Mutating a nanobody against a Halomonas phage tail protein

The target is a phage tail protein from Halomonas, or possibly one domain of it: MAFRIDRYESEKFTAGKWVGIEENSHLKVAYKGNHEYLDHLMAVEKKYQRKYGNVLTADQSLTLHCEAIALGLLKDWDNVGVNGETTAYTPELGTLALKQNPMLMEFVLAQANNLGRFDRDTPDSKSAAAEQE

The starting design is a nanobody (VHH): QVQLQESGGGLVQAGGSLRLTCALSERISSSYDTGWFRQPPGKEREFVASLFARSGLQHYTDSVKGRFTISRDNAENTLYLQMNSLKTEDTAVYYCAAIGYGGGVLSGDYDYWGQGTQVTVSS

The two are predicted to dock like this:
Amino acid sequence: MAFRIDRYESEKFTAGKWVGIEENSHLKVAYKGNHEYLDHLMAVEKKYQRKYGNVLTADQSLTLHCEAIALGLLKDWDNVGVNGETTAYTPELGTLALKQNPMLMEFVLAQANNLGRFDRDTPDSKSAAAEQE
Amino acid sequence: QVQLQESGGGLVQAGGSLRLTCALSERISSSYDTGWFRQPPGKEREFVASLFARSGLQHYTDSVKGRFTISRDNAENTLYLQMNSLKTEDTAVYYCAAIGYGGGVLSGDYDYWGQGTQVTVSS
């Protein structure tokens, strides 16, 4: 089988693909190697350096990483909420959720590192459910 | 092939100073994030310090803040850990680590590791 240069939908690297985290909940997660995430990480690093100087506290460092992930890797969510109510995704809510839930951060990073999820032949988790009609 | 190599460890009296050096192979370019970890006797490896290559931002674990300084000389492709006011609880094998981007405070954030250098602080 020849190596395929068209194997990946490169626009999905930045926009993300849906993945299930629980039975009815989904996260839209971009590929960690996408250049927009690196741009977000650099911008957030500069923001924190300007605000706090060159040495960050543990809390500031954690918040920096959560914010970069919430801007560049965790792009959206579905059926996710607090206090029994679901809520629409925003980077601010994503940052807080990632910071408060280490398991969520580990899951998002694992999915973002999985290049196979972005293969053209791998269906989006939400799309696969819709195709069942 | 060795990608990172630590040196500069040894036996030192409490209150003393030591400077650890990590030689980085050419594969570990100046844009790589780097850090230091340590493994105390009978304990799991723990975070010590990190240095973001692009911004120069640093983070230190609380127990070493104000005593240890991480730095890097990009012309020599060398990472340092200056350790001052050493305490017996600083006794450990010290490891340097690197990753192309996205480095942080967790050992799982780093792809490349050295073999370690022993630091022993006597009372």

All structures and binding effects described here are predicted by computation, and none is measured in a laboratory. Numbering runs sequentially along each chain, without an antibody scheme, and mutations are always in the binder. The starting design has no well-defined placement on the target. It is the first incumbent, the best design so far, from which each candidate is made and against which it is judged.

The first candidate carries F52Y and L57I in CDR2, where neither original residue has contacts that can be assigned. Under this variant, interaction with the target is predicted to be disfavoured. The added hydroxyl and shifted branch leave the placement unresolved, so no contacts explain the decline.

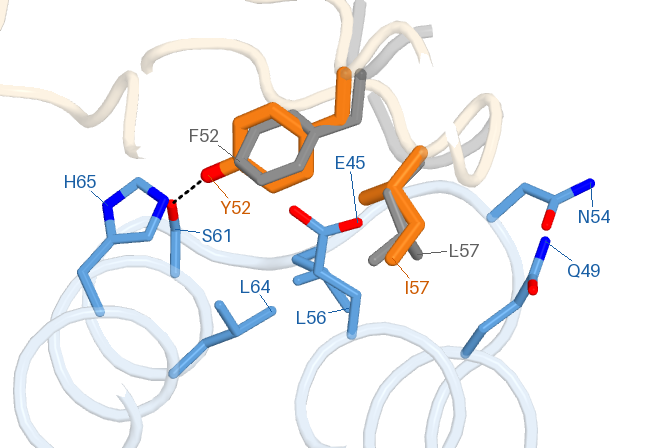
F52Y and L57I near target E45, Q49, L64 and H65, with old side chains gray, new ones orange and target residues blue. Dashes in these pictures mark polar contacts in a single prediction; the discussion ignores those that don't recur across predictions.

Next is G104Y, at a CDR3 glycine that also has no assignable contacts. The prediction is a large improvement on the incumbent. The nanobody now takes a definite position, with Y104 lying against target H65, M105 and L109. The ring probably anchors the loop by covering a largely nonpolar patch that glycine cannot reach. G104Y is carried forward.

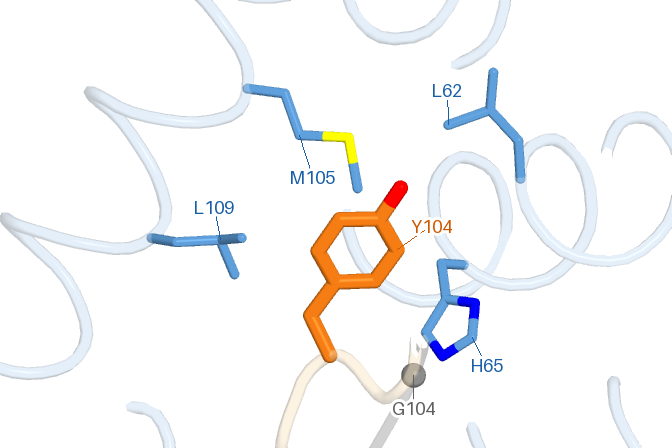
G104Y beside target L62, H65, M105 and L109.

F52W and L57D change two CDR2 residues. In the new incumbent, F52 rests against target E45, L64 and H65, and L57 against target E45, Q49, N54 and L56. Predicted binding is severely impaired, and no reliable placement remains. Tryptophan may be too bulky, or aspartate may be repelled by target E45, but the effects cannot be separated.

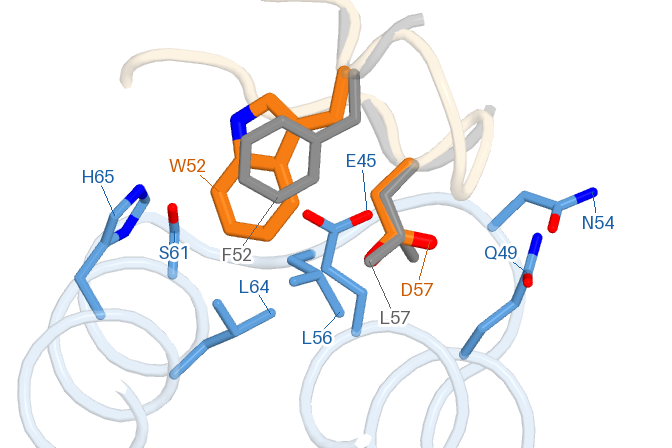
F52W and L57D laid onto the incumbent's pose, near target E45, Q49, L56 and H65.

G56R and Q58R introduce two arginines. G56 only grazes target N54, while Q58 lies against target V55 and forms backbone-to-backbone hydrogen bonds with target N54 and L56. The expected consequence is greatly weakened binding. The nanobody loses its defined position, perhaps because long, charged side chains disturb the loop shape needed for that pairing.

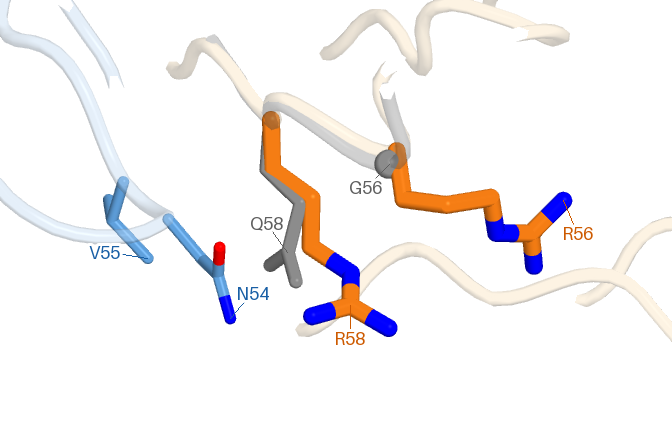
G56R and Q58R laid onto the incumbent's pose, beside target N54 and V55.

The next candidate pairs G103D with Y104M. G103 brushes target H65, and Y104 covers target H65, M105 and L109. Interaction is predicted to be disfavoured. D103 gains a salt bridge to target K32, but M104 makes only glancing contact with target H65. The charge pair apparently does not repay the lost aromatic packing.

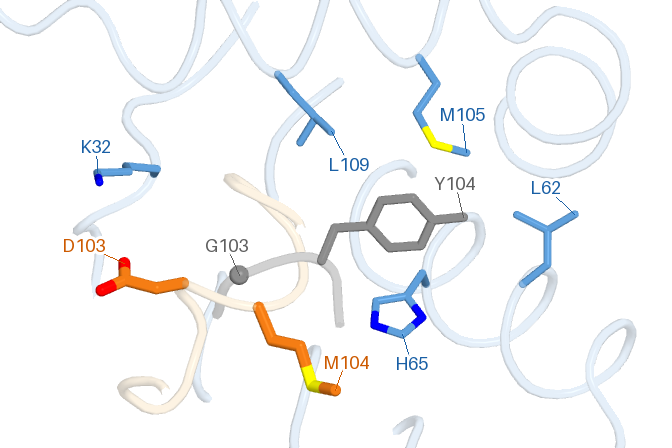
G103D and Y104M with target K32, H65, M105 and L109.

F52H alone replaces the phenyl ring that meets target E45, L64 and H65. The computed result is a large regression from the incumbent, with no settled placement. In this sequence background, the smaller, more polar ring may give up packing that the interface relies on.

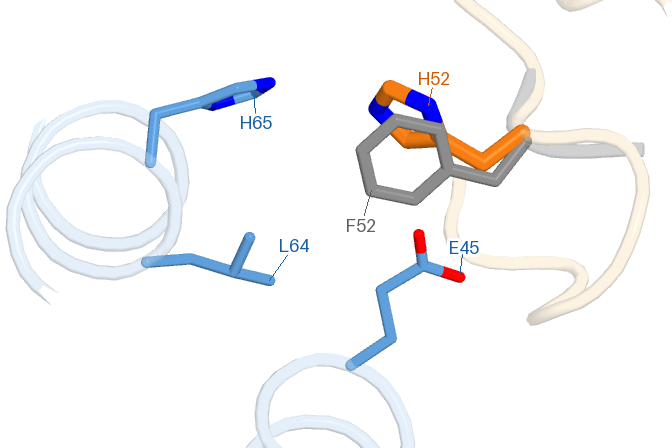
F52H laid onto the incumbent's pose, near target E45, L64 and H65.

H59F and G102F put a phenylalanine in each of CDR2 and CDR3. H59 touches target S61, and the backbone of G102 hydrogen-bonds to target Y37. Modelled binding is strongly impaired. F59 meets target T57 and A58, and F102 meets target G33 and L38, but the bond to target Y37 is gone. Binder Y101 also loses its packing against target L41 and its hydrogen bonds to target M42 and E45. A ring in place of glycine may displace CDR3, though H59F could contribute.

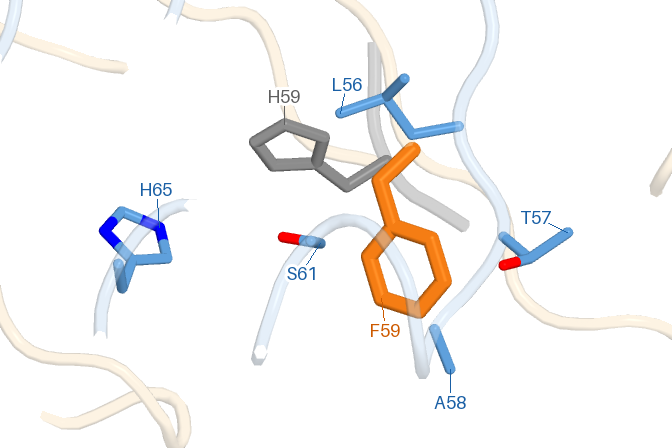
H59F beside target T57, A58 and S61.

Y101Q and L106R both fall in CDR3. Y101 lies against target L38, L41 and E45, hydrogen-bonding to that glutamate and to the backbone of target M42, while L106 sits on target S61 and L62. The predicted consequence is much weaker binding. Without a dependable pose the cause is uncertain, but both mutations trade nonpolar surface for polar groups that are costly to bury.

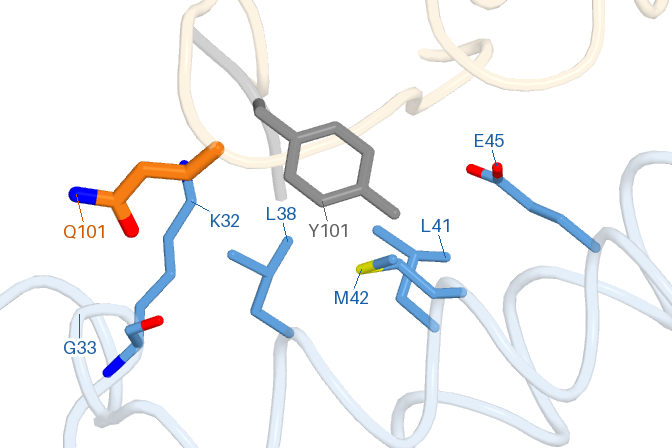
Y101Q among target L38, L41, M42 and E45.

S55I changes a CDR2 serine that touches and hydrogen-bonds to target E45, and whose backbone bonds to target Q49. Under this variant, interaction is expected to be heavily disfavoured. I55 rests against target E45, K46 and Q49, but both hydrogen bonds disappear. This polar stretch of helix seems to need a hydroxyl more than extra hydrocarbon.

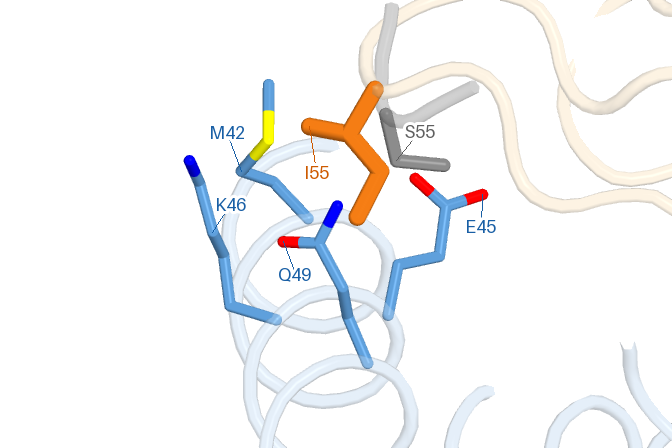
S55I beside target E45, K46 and Q49.

S55H and Y101W enlarge two residues that both hydrogen-bond to target E45. The prediction is a steep regression from the incumbent, and the placement becomes indeterminate. Each mutation removes a hydroxyl, and the bigger side chains may crowd the helix.

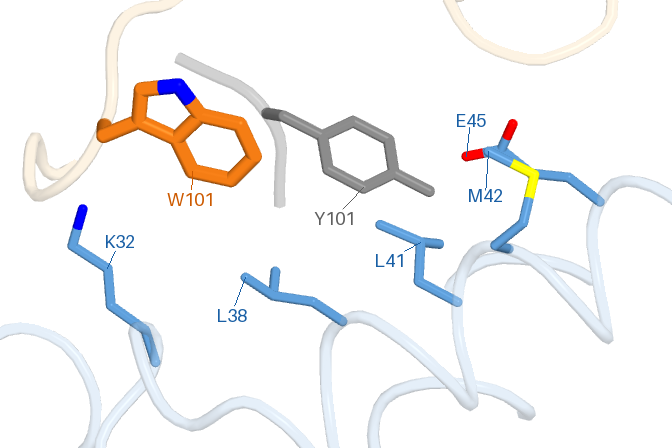
Y101W laid onto the incumbent's pose, near target L38, L41, M42 and E45.

F52Y is now combined with Q58G. F52 contacts target E45, L64 and H65, and Q58 leans on target V55 alongside its backbone pairing. Computed binding is greatly impaired. Y52 stays against target E45 and H65 and gains a hydrogen bond to the latter, but leaves target L64. G58 keeps the backbone bonds but loses target V55. Lost packing at either site, or a looser loop, could be responsible.

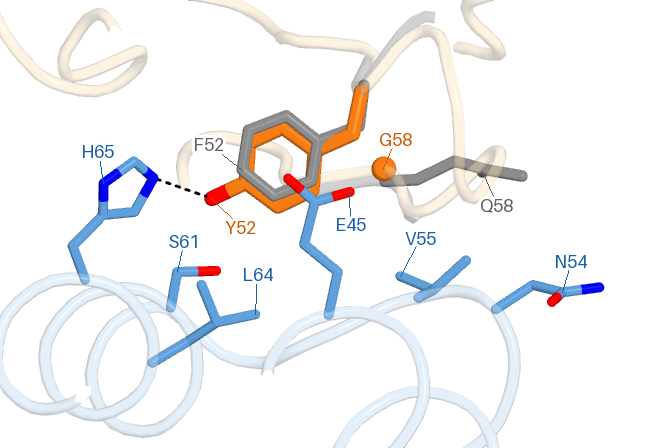
F52Y and Q58G with target E45, V55, L64 and H65.

Another candidate joins F52H to L57D, altering the ring beside target L64 and H65 and the leucine that spans target E45, Q49, N54 and L56. The modelled consequence is sharply weakened binding, with no clear pose. F52H does this alone in the same background, so the aspartate's share is unknown.

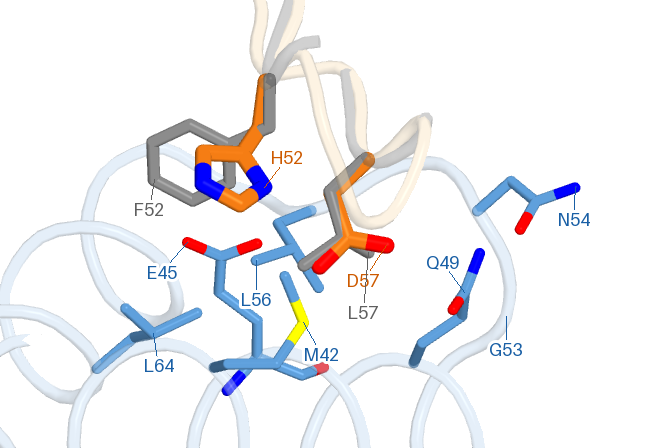
F52H and L57D laid onto the incumbent's pose, near target E45, Q49, L56 and L64.

Y104F and L106V trim two CDR3 side chains, the first touching target H65, M105 and L109 and the second target S61 and L62. Interaction is predicted to be disfavoured. F104 lies on target L62 and H65, away from M105 and L109, while V106 only skims target S61. The shorter pair probably covers less of this nonpolar surface.

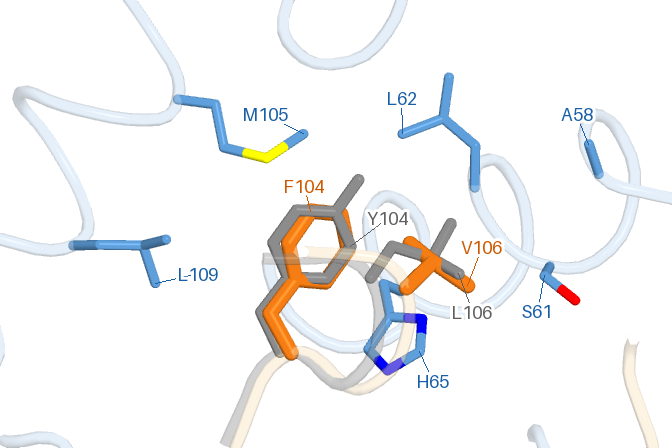
Y104F and L106V with target S61, L62, H65, M105 and L109.

S55T and Y101L come next. Both old residues hydrogen-bond to target E45, and Y101 also engages target L38, L41 and M42. The computed result is an improvement on the incumbent. T55 retains the serine's bonds to target E45 and Q49, whereas L101 just brushes target L38. Binder R54 gains a hydrogen bond to the backbone of target L38, and binder H59 leaves target S61. Threonine may steady CDR2 while keeping the hydroxyl, and leucine may make room for R54, but neither effect is isolated. Both mutations are carried forward.

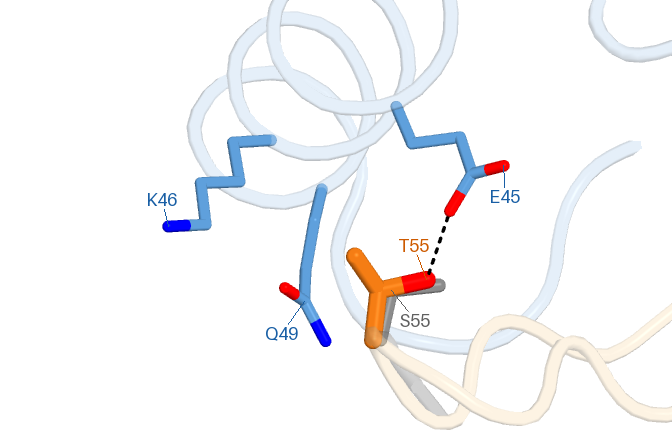
S55T beside target E45, K46 and Q49.

Y104E replaces the tyrosine, which in this incumbent contacts target H65 and M105. Predicted binding is severely impaired, and the nanobody no longer settles in one place. A carboxylate is presumably a poor substitute for a broad ring on this mostly nonpolar patch.

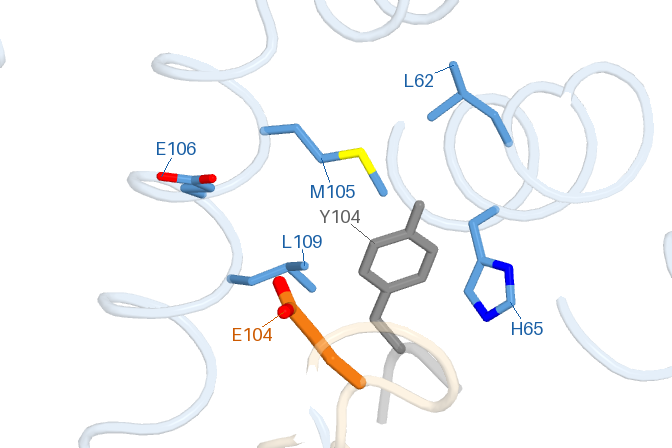
Y104E laid onto the incumbent's pose, near target H65, M105, E106 and L109.

F52H is then paired with G100R. F52 still rests on target E45, L64 and H65, while G100 in CDR3 has no consistent target contact. The expected consequence is strengthened binding. H52 touches and hydrogen-bonds to target E45, R100 grazes target Y31 and N113, and binder R54 gains packing against target L38. Since F52H fares badly in the earlier background, its effect appears to depend on R100, T55, L101 or some combination. The faint contacts of R100 do not explain the gain. Both mutations are kept.

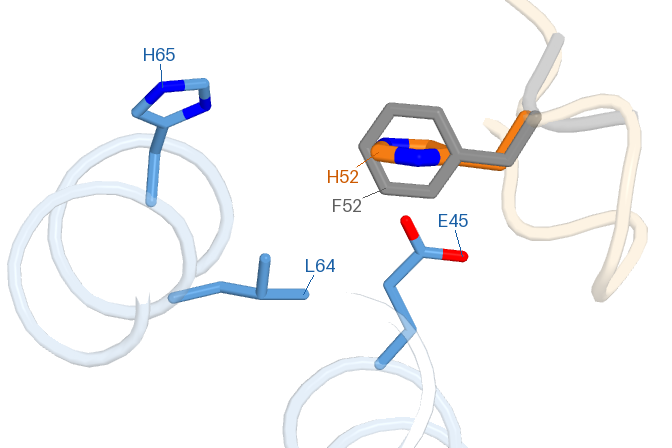
F52H beside target E45, L64 and H65.

The best design overall carries F52H, S55T, G100R, Y101L and G104Y. It has a well-defined modelled interface and is predicted to bind far better than the start: QVQLQESGGGLVQAGGSLRLTCALSERISSSYDTGWFRQPPGKEREFVASLHARTGLQHYTDSVKGRFTISRDNAENTLYLQMNSLKTEDTAVYYCAAIRLGGYVLSGDYDYWGQGTQVTVSS

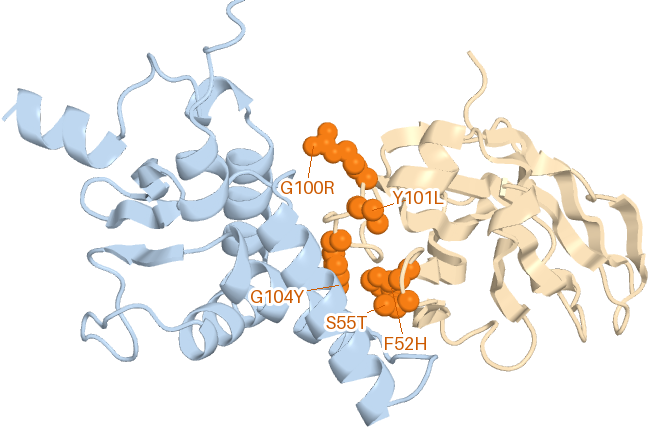
The final complex, with the target pale blue, the binder pale orange and side chains that differ from the start as orange spheres.

The predictions favour an aromatic anchor at binder position 104, with tyrosine, the best residue tried, covering target L62, H65 and M105. G104Y is the only gain traced to a single mutation. Around it, the favoured CDR3 keeps L106 against target A58 and S61, and a glycine at 102 whose backbone bonds to target Y37 and H65.

In CDR2, the predictions favour hydrogen-bond partners for target E45: a small hydroxyl side chain at 55 and, only in the final background, histidine at 52, where phenylalanine otherwise does best. Binder R54 lies on target L38 and M42, while binder L57, Q58, H59 and Y60 hold the target loop from N54 to T57 through packing and bonds to its backbone. Binder D33 remains near the like-charged target E45, a possible liability that is untested.

The predictions argue against acid at binder position 104 and against losing the hydroxyl at 55. On the weaker evidence of paired mutations, they also discourage aspartate at 57, arginines at 56 and 58, glycine at 58, bulk at 102, tryptophan at 52 or 101, and a shorter or charged residue at 106.